The target is a bacterial SRPBCC family protein.

Target sequence: MSSKMLYRSVYAEKSISCDITSLWKVISLPSNLDLFHPFCKKNTVIKWSNENSIDQIEYLNGLIFQREFFEWEENKGYKLYIHQIGKPKSRVEWKIKGDSYKSIINISVSPYLFNSGNKYFNILPYHLITRPFLLSYLKSVTSGLKYYLEQGKTVTKNKYGKHIWFS

Starting nanobody, numbered sequentially along the chain: QVQLQESGGGLVQAGGSLRLSCAASGRTFSIVGMGWFRQAPGKEREFVAAILWIGDSTNYADSVKGRFTISRDNAKNTVYLQMNSLKPEDTAVYYCAAKSLYSPFYSDQYWGQGTQVTVSS

The two are predicted to dock like this:
Amino acid sequence: MSSKMLYRSVYAEKSISCDITSLWKVISLPSNLDLFHPFCKKNTVIKWSNENSIDQIEYLNGLIFQREFFEWEENKGYKLYIHQIGKPKSRVEWKIKGDSYKSIINISVSPYLFNSGNKYFNILPYHLITRPFLLSYLKSVTSGLKYYLEQGKTVTKNKYGKHIWFS
Amino acid sequence: QVQLQESGGGLVQAGGSLRLSCAASGRTFSIVGMGWFRQAPGKEREFVAAILWIGDSTNYADSVKGRFTISRDNAKNTVYLQMNSLKPEDTAVYYCAAKSLYSPFYSDQYWGQGTQVTVSS
Repeated sequence: MSSKMLYRSVYAEKSISCDITSLWKVISLPSNLDLFHPFCKKNTVIKWSNENSIDQIEYLNGLIFQREFFEWEENKGYKLYIHQIGKPKSRVEWKIKGDSYKSIINISVSPYLFNSGNKYFNILPYHLITRPFLLSYLKSVTSGLKYYLEQGKTVTKNKYGKHIWFS
Repeated sequence: QVQLQESGGGLVQAGGSLRLSCAASGRTFSIVGMGWFRQAPGKEREFVAAILWIGDSTNYADSVKGRFTISRDNAKNTVYLQMNSLKPEDTAVYYCAAKSLYSPFYSDQYWGQGTQVTVSS
């Protein structure tokens, strides 16, 4: 399945009281979504080899998505595609920066839904459906990562509320 | 799975008005919005107007703003395009389109057969 132009993106950003190396260690662990992702039922590794990594996330409602990494920079972040098998891909970037005291995580998604094809026909459903639901999702995920790193505790399912797409 | 049927096309003089209708049938439960495109001879199909079920929010191509109005019947999966102050450059086959949302991560798009609108000088 070939990549298509995805013309808009959504991001969430969080400040975390931890050093950059600790943040990188967590987000680069195999099955790391089991630790902090509030909508993750199970994070299963297929292959864990930096930019060649492939894993799957099963969401609480049973949806299964595959992540296919293609860029991987230690202590800086990574890029990946995410999709249900046989369906179009969305592009995701996790970027981190910081020092020995404080770090910042930025998760950016260029979603497929209402974001490819005719820009004018997509503008309303993108801004009224895609963006708000995806933003809500990203805020919960980044909050979960912050909680895990700052409190040292696994994030409970739906900690920041249920999500219509994933719960 | 979704069928769209346009009606209301025809011949009209410049400055006149027409009202197009598009009725959706089949698996209409999943429809989240509908709209209109048009295609003049030798040109690519272009966006005209759209309406999203959420908030009845509307969007128009710049070339038709203030002249065309899209609306829907809340009780039915039918949309209307009221076309006023028609110009010869509005001459085209008008296609109804619908977007369905079956999954959070993909959507299907459906098309009608088209209805001819001809605006004479």

All structures and binding outcomes here are computational predictions, and none has been measured.

## Candidate 1: K99S

In the nanobody's CDR3, K99 lies against target F114, F121, N122 and P125 and forms a hydrogen bond to N122. It would seem that K99S leaves predicted affinity for the target far lower. The variant has no reliable bound pose. Serine is probably too short to replace either the packing of lysine's hydrocarbon stem or the hydrogen bond.

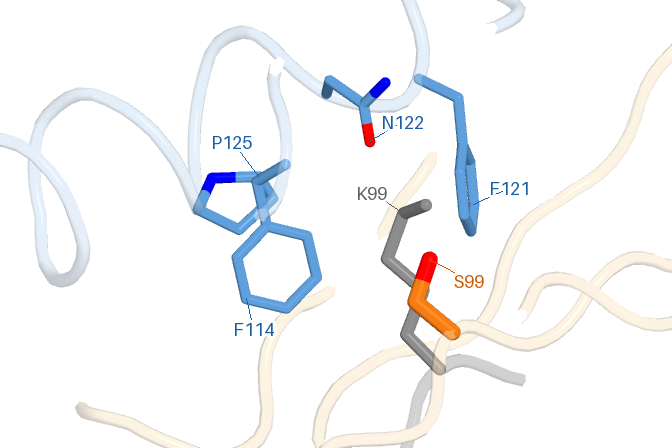
K99S beside target F114, F121, N122 and P125, with the old side chain in gray, the new one in orange and target residues in blue. The close-ups each come from a single predicted structure, whose polar contacts are dashed; the text counts only contacts that most of the models share.

## Candidate 2: K99L

K99L puts a hydrophobic side chain in place of the same lysine, among target F114, F121, N122 and P125. Relative to the current lead, still the starting design, it greatly weakens the predicted association. The binder cannot be placed with confidence. Hydrophobicity alone seems insufficient here, perhaps because leucine lacks lysine's reach and polar tip.

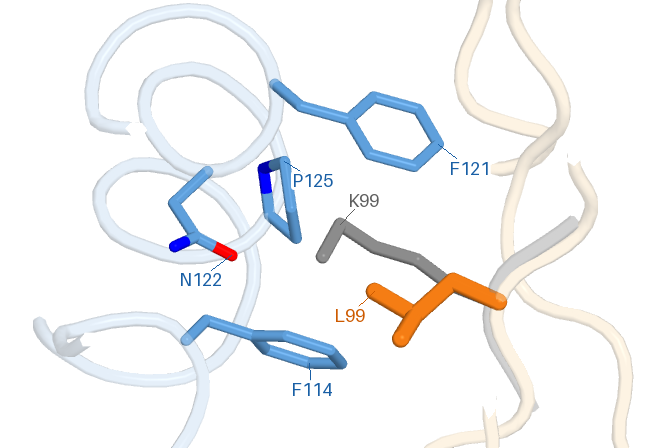
K99L laid onto the earlier design's pose, with target F114, F121, N122 and P125.

## Candidate 3: Y106W

Y106W enlarges a CDR3 aromatic residue that rests on K87 and P88 in a target loop. The bottom line on this substitution is much poorer predicted binding. The tryptophan only grazes target Y112, and binder S103 loses its hydrogen bond to target Q84. The double ring may not fit where tyrosine sits.

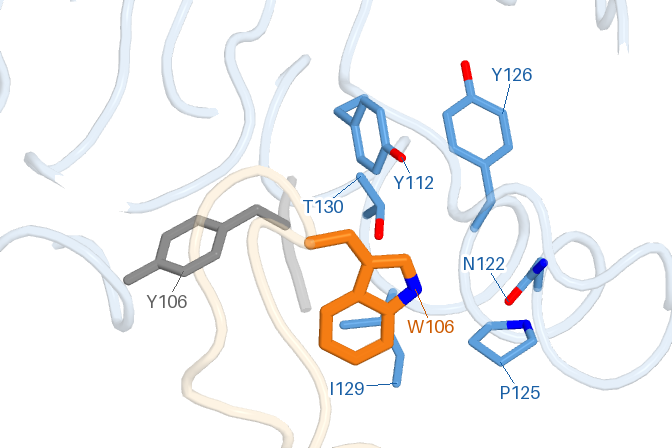
Y106W with the old binder laid onto the new pose, showing target Y112, N122, P125, Y126, I129 and T130.

## Candidate 4: Q109I

Q109I replaces a polar CDR3 residue that touches F121 on a target helix. On evaluation, this binder is predicted to bind far more weakly than the current lead. No dependable pose emerges. Although the target neighbor is aromatic, this position may need a polar group or may not tolerate branching next to the backbone.

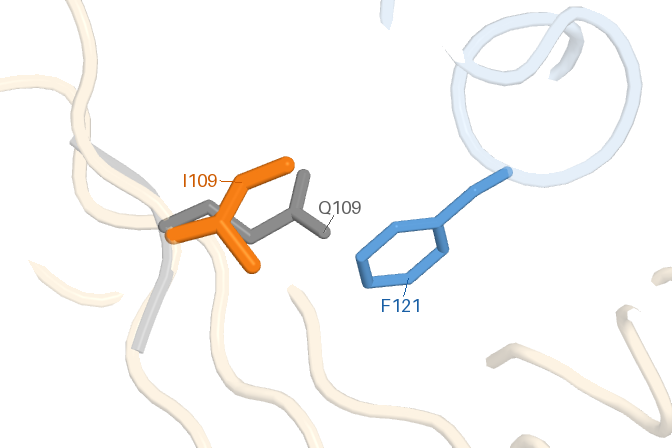
Q109I laid onto the earlier design's pose, with target F121.

## Candidate 5: G35D

G35 in the binder's CDR1 makes only glancing contact with target F121. The G35D variant is expected to be much less able to bind the target. Its bound arrangement is uncertain. Having no side chain, glycine plausibly leaves room for the F121 ring, whereas aspartate would crowd it and bury a charge.

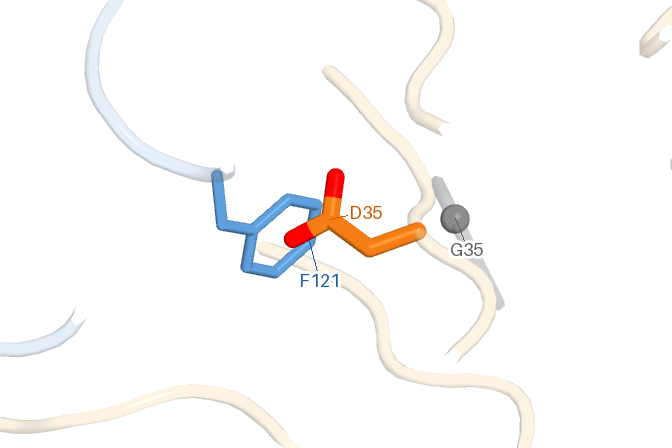
G35D laid onto the earlier design's pose, with target F121.

## Candidate 6: F105I

F105 in CDR3 sits against two target aromatics, F65 and F166. It would seem that F105I leaves predicted affinity higher, and this candidate becomes the current lead.

Isoleucine keeps the contact with target F65 and touches W165 in place of F166. Its neighbors also adjust: binder Y102 gains a hydrogen bond to target K87, the backbone of binder P104 gains one to target W165, and binder Y106 now reaches target F65. The hydrogen bond from binder S103 to target Q84 is lost. A more compact hydrophobic side chain may let the whole loop settle more favorably.

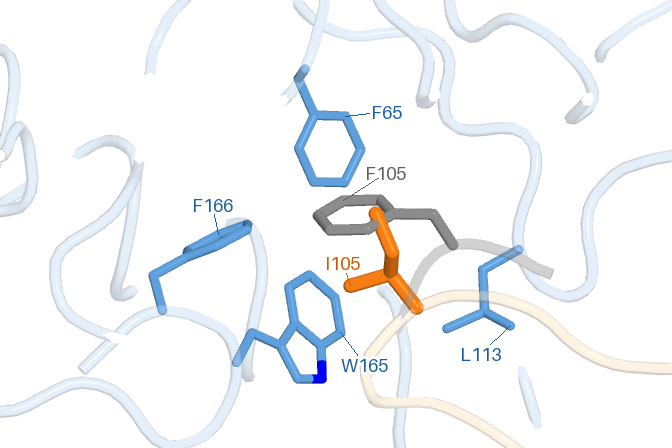
F105I with target F65, L113, W165 and F166.

## Candidate 7: K99I

With F105I carried forward, K99I removes the lysine that contacts target F114, F121 and P125 and hydrogen-bonds to N122. Relative to the current lead, it sharply weakens the computed association. There is no trustworthy pose to inspect, but isoleucine, like leucine, cannot form a side-chain hydrogen bond and may be too wide for the space.

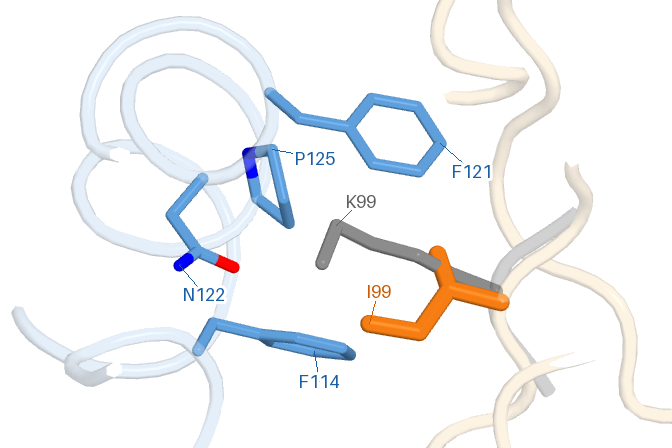
K99I laid onto the earlier design's pose, with target F114, F121, N122 and P125.

## Candidate 8: Y106F

In the current lead, binder Y106 touches target F65, Q84, K87, P88 and Y112 and hydrogen-bonds to the backbone of Q84 and P88. Y106F removes only its hydroxyl. The bottom line is poorer predicted binding.

Phenylalanine retains contact with just Q84 and K87, without either hydrogen bond. Binder L101 also loses target L113, and binder P104 loses target L63. The hydroxyl probably anchors the ring and helps position the surrounding loop.

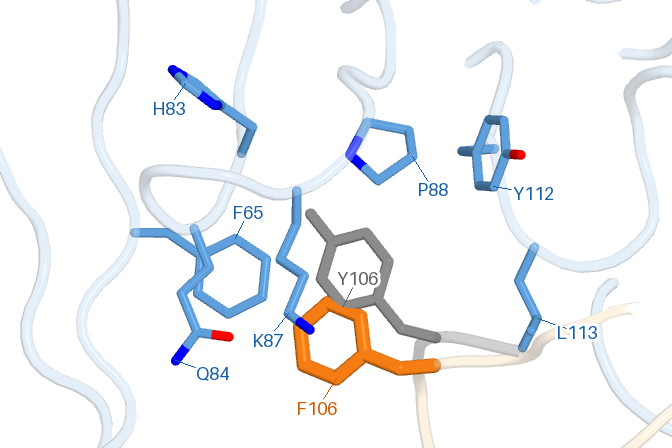
Y106F with target residues including F65, Q84, K87, P88 and Y112.

## Candidate 9: L101V

L101V shortens a CDR3 side chain that lies across target L113 and F114. Once evaluated, this binder is expected to bind more weakly than the current lead. Valine reaches only F114, and the hydrogen bond from binder Y102 to target K87 disappears. Leucine's extra length seems necessary to cover both hydrophobic residues.

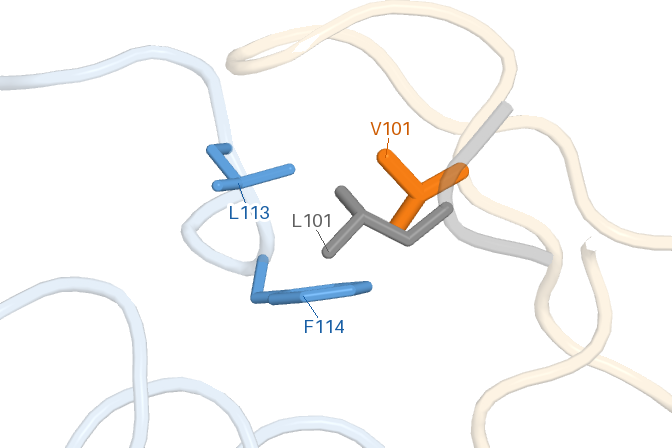
L101V with target L113 and F114.

## Candidate 10: S107I

The small CDR3 residue S107 rests against target F114. The S107I variant is predicted to be far less able to bind the target. It yields no convincing bound pose, so the cause is uncertain. There may simply be too little room for isoleucine, however well its chemistry matches a phenylalanine.

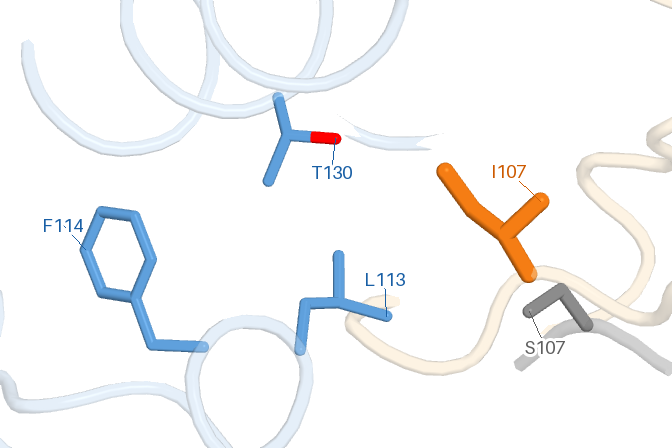
S107I with target L113, F114 and T130.

## Candidate 11: Q109D

Q109D puts a shorter, negatively charged residue where the binder's glutamine meets target F121. It would seem that this leaves computed affinity higher, so the current lead now carries both F105I and Q109D.

Aspartate still touches F121 and gains no new partner, so the contacts do not explain the improvement. Together with Q109I, the result suggests that a short polar side chain suits this position, although the two substitutions are tested on different leads.

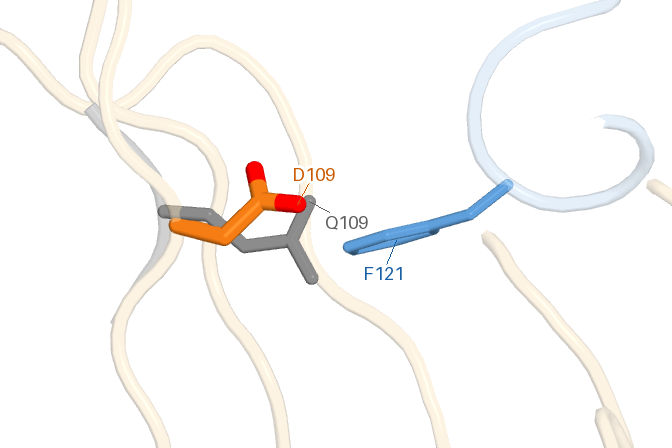
Q109D with target F121.

## Candidate 12: I105L

Binder I105 contacts target F65 and W165, and I105L moves its branch point without changing its size. Relative to the current lead, the substitution weakens the modelled association. Leucine keeps both partners and adds target F166, so lost contacts are not the explanation. Isoleucine's branch near the backbone may hold the loop in a more suitable shape.

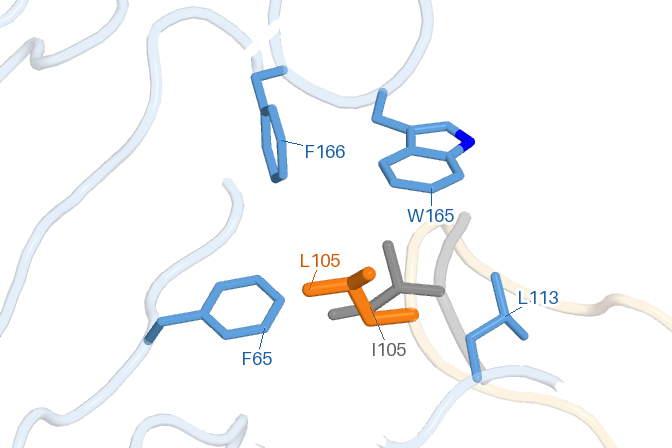
I105L with target F65, L113, W165 and F166.

## Candidate 13: S103R

S103R introduces a long, positively charged side chain at a CDR3 position that now only brushes target Q84. The net result is poorer predicted binding. Arginine finds no consistent partner on the target. It probably adds bulk and flexibility with no interaction to compensate.

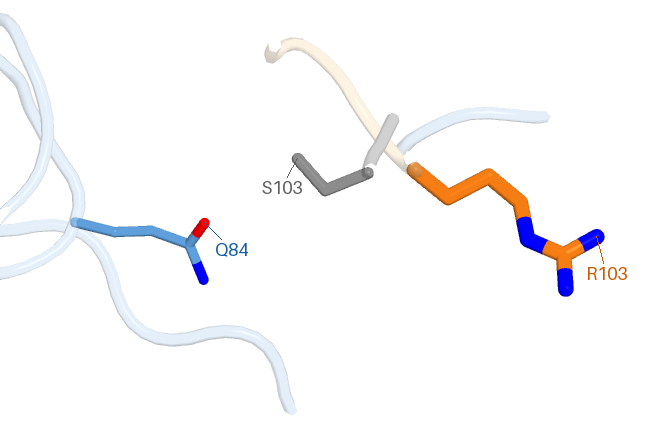
S103R with target Q84.

## Candidate 14: I105M

I105M exchanges the branched side chain against target F65 and W165 for a flexible, unbranched one. When evaluated, this binder is predicted to bind more weakly than the current lead.

Methionine touches only F65. The backbone of binder P104 loses its hydrogen bond to target W165, and binder Y106 loses both its packing and its hydrogen bond with target Q84. This again suggests that isoleucine helps organize its neighbors.

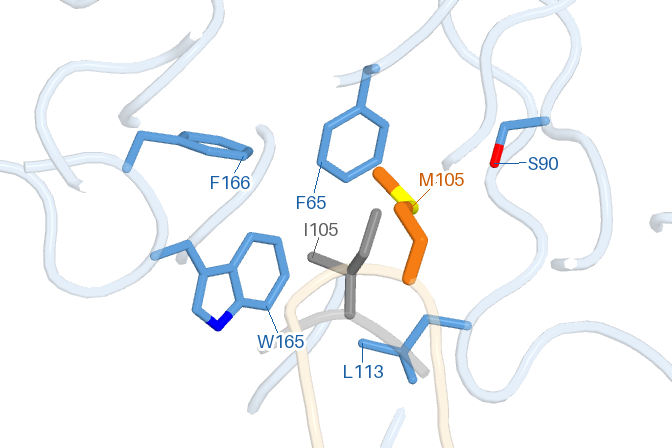
I105M with target F65, S90, L113, W165 and F166.

## Candidate 15: K99V

K99V places a short, branched residue where the binder's lysine spans target F114, F121, N122 and P125. The variant is expected to be much less able to bind the target, and its pose is unresolved. Like serine, leucine and isoleucine, valine presumably cannot combine extended packing with a hydrogen bond to N122.

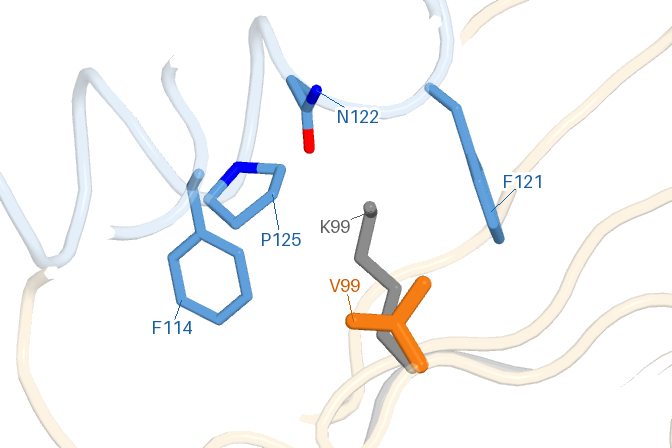
K99V laid onto the earlier design's pose, with target F114, F121, N122 and P125.

## Candidate 16: Y106D

Y106D replaces the binder tyrosine that lies among target F65, Q84, K87, P88 and Y112 and hydrogen-bonds to the target backbone. It would seem that this leaves predicted affinity lower. Aspartate contacts only K87, with which it forms a salt bridge. That charge pair apparently cannot make up for the ring's broad packing and the hydroxyl's hydrogen bonds.

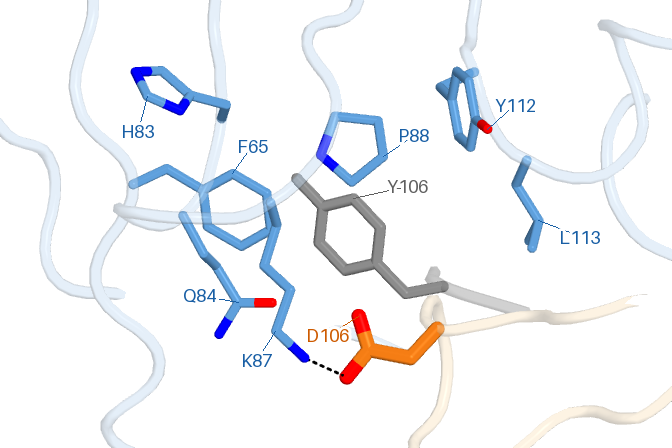
Y106D with target residues including F65, Q84, K87, P88 and Y112.

## Candidate 17: P104V

P104V changes a CDR3 proline that touches target L63 and W165 and forms a backbone hydrogen bond to W165. Relative to the current lead, it leaves the predicted association about the same and is not carried forward.

Valine preserves all of these interactions, although binder L101 loses contact with target F114. A small hydrophobic side chain and a well-placed backbone seem to matter more here than the proline ring itself.

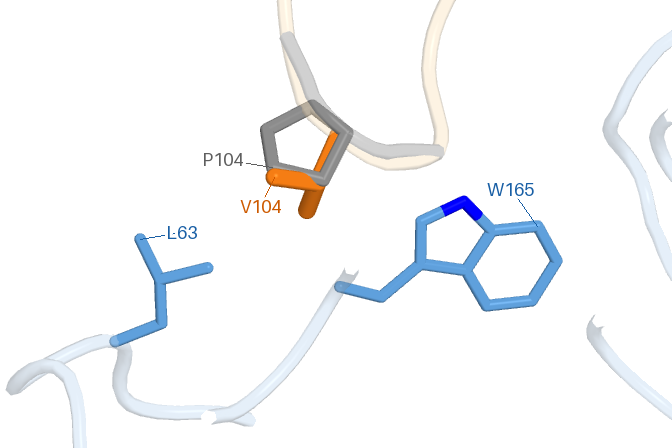
P104V with target L63 and W165.

## The resulting design

The best design overall carries F105I and Q109D. It is predicted to bind far better than the starting nanobody, and its interface is modelled with confidence.

Final sequence: QVQLQESGGGLVQAGGSLRLSCAASGRTFSIVGMGWFRQAPGKEREFVAAILWIGDSTNYADSVKGRFTISRDNAKNTVYLQMNSLKPEDTAVYYCAAKSLYSPIYSDDYWGQGTQVTVSS

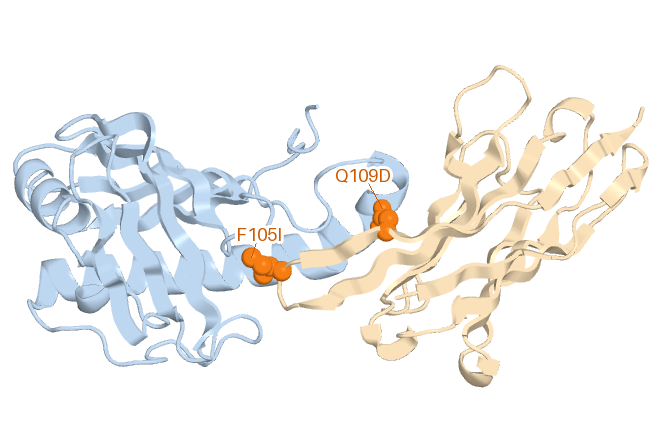
The final complex, with the target in pale blue, the binder in pale orange and the F105I and Q109D side chains as orange spheres.

## What this target wants from a binder

The predictions favor a binder that covers two largely hydrophobic regions. One is the target's helical stretch from Y120 to I129. Binder F37, F47, A50, A97, K99 and D109 surround target F121, while L52, I54, S57 and N59 of CDR2 lie along the helix. The framework and CDR2 positions are untested, as is A97, so their roles rest on modelled contacts alone. Among the binder positions tested here, the predictions favor lysine at 99 for its length and polar tip, glycine over aspartate at 35, and a short acidic residue at 109.

The other region, which includes target L63, F65, Q84, K87, P88, Y112 to F114 and W165, receives CDR3. Here the predictions favor leucine's reach at binder position 101, a small hydrophobic residue such as proline or valine at 104, and isoleucine at 105 over phenylalanine, leucine or methionine. Position 106 does best with tyrosine, which supplies both a ring for packing and a hydroxyl for the target backbone. Serine is preferred to the larger residues tried at 103 and 107.

The predictions argue against shortening binder K99 or L101, replacing Y106, or adding hydrophobic bulk merely because a target aromatic is nearby. An extra contact or salt bridge does not by itself improve predicted binding, so each substitution is best judged together with what it displaces and what happens to its neighbors.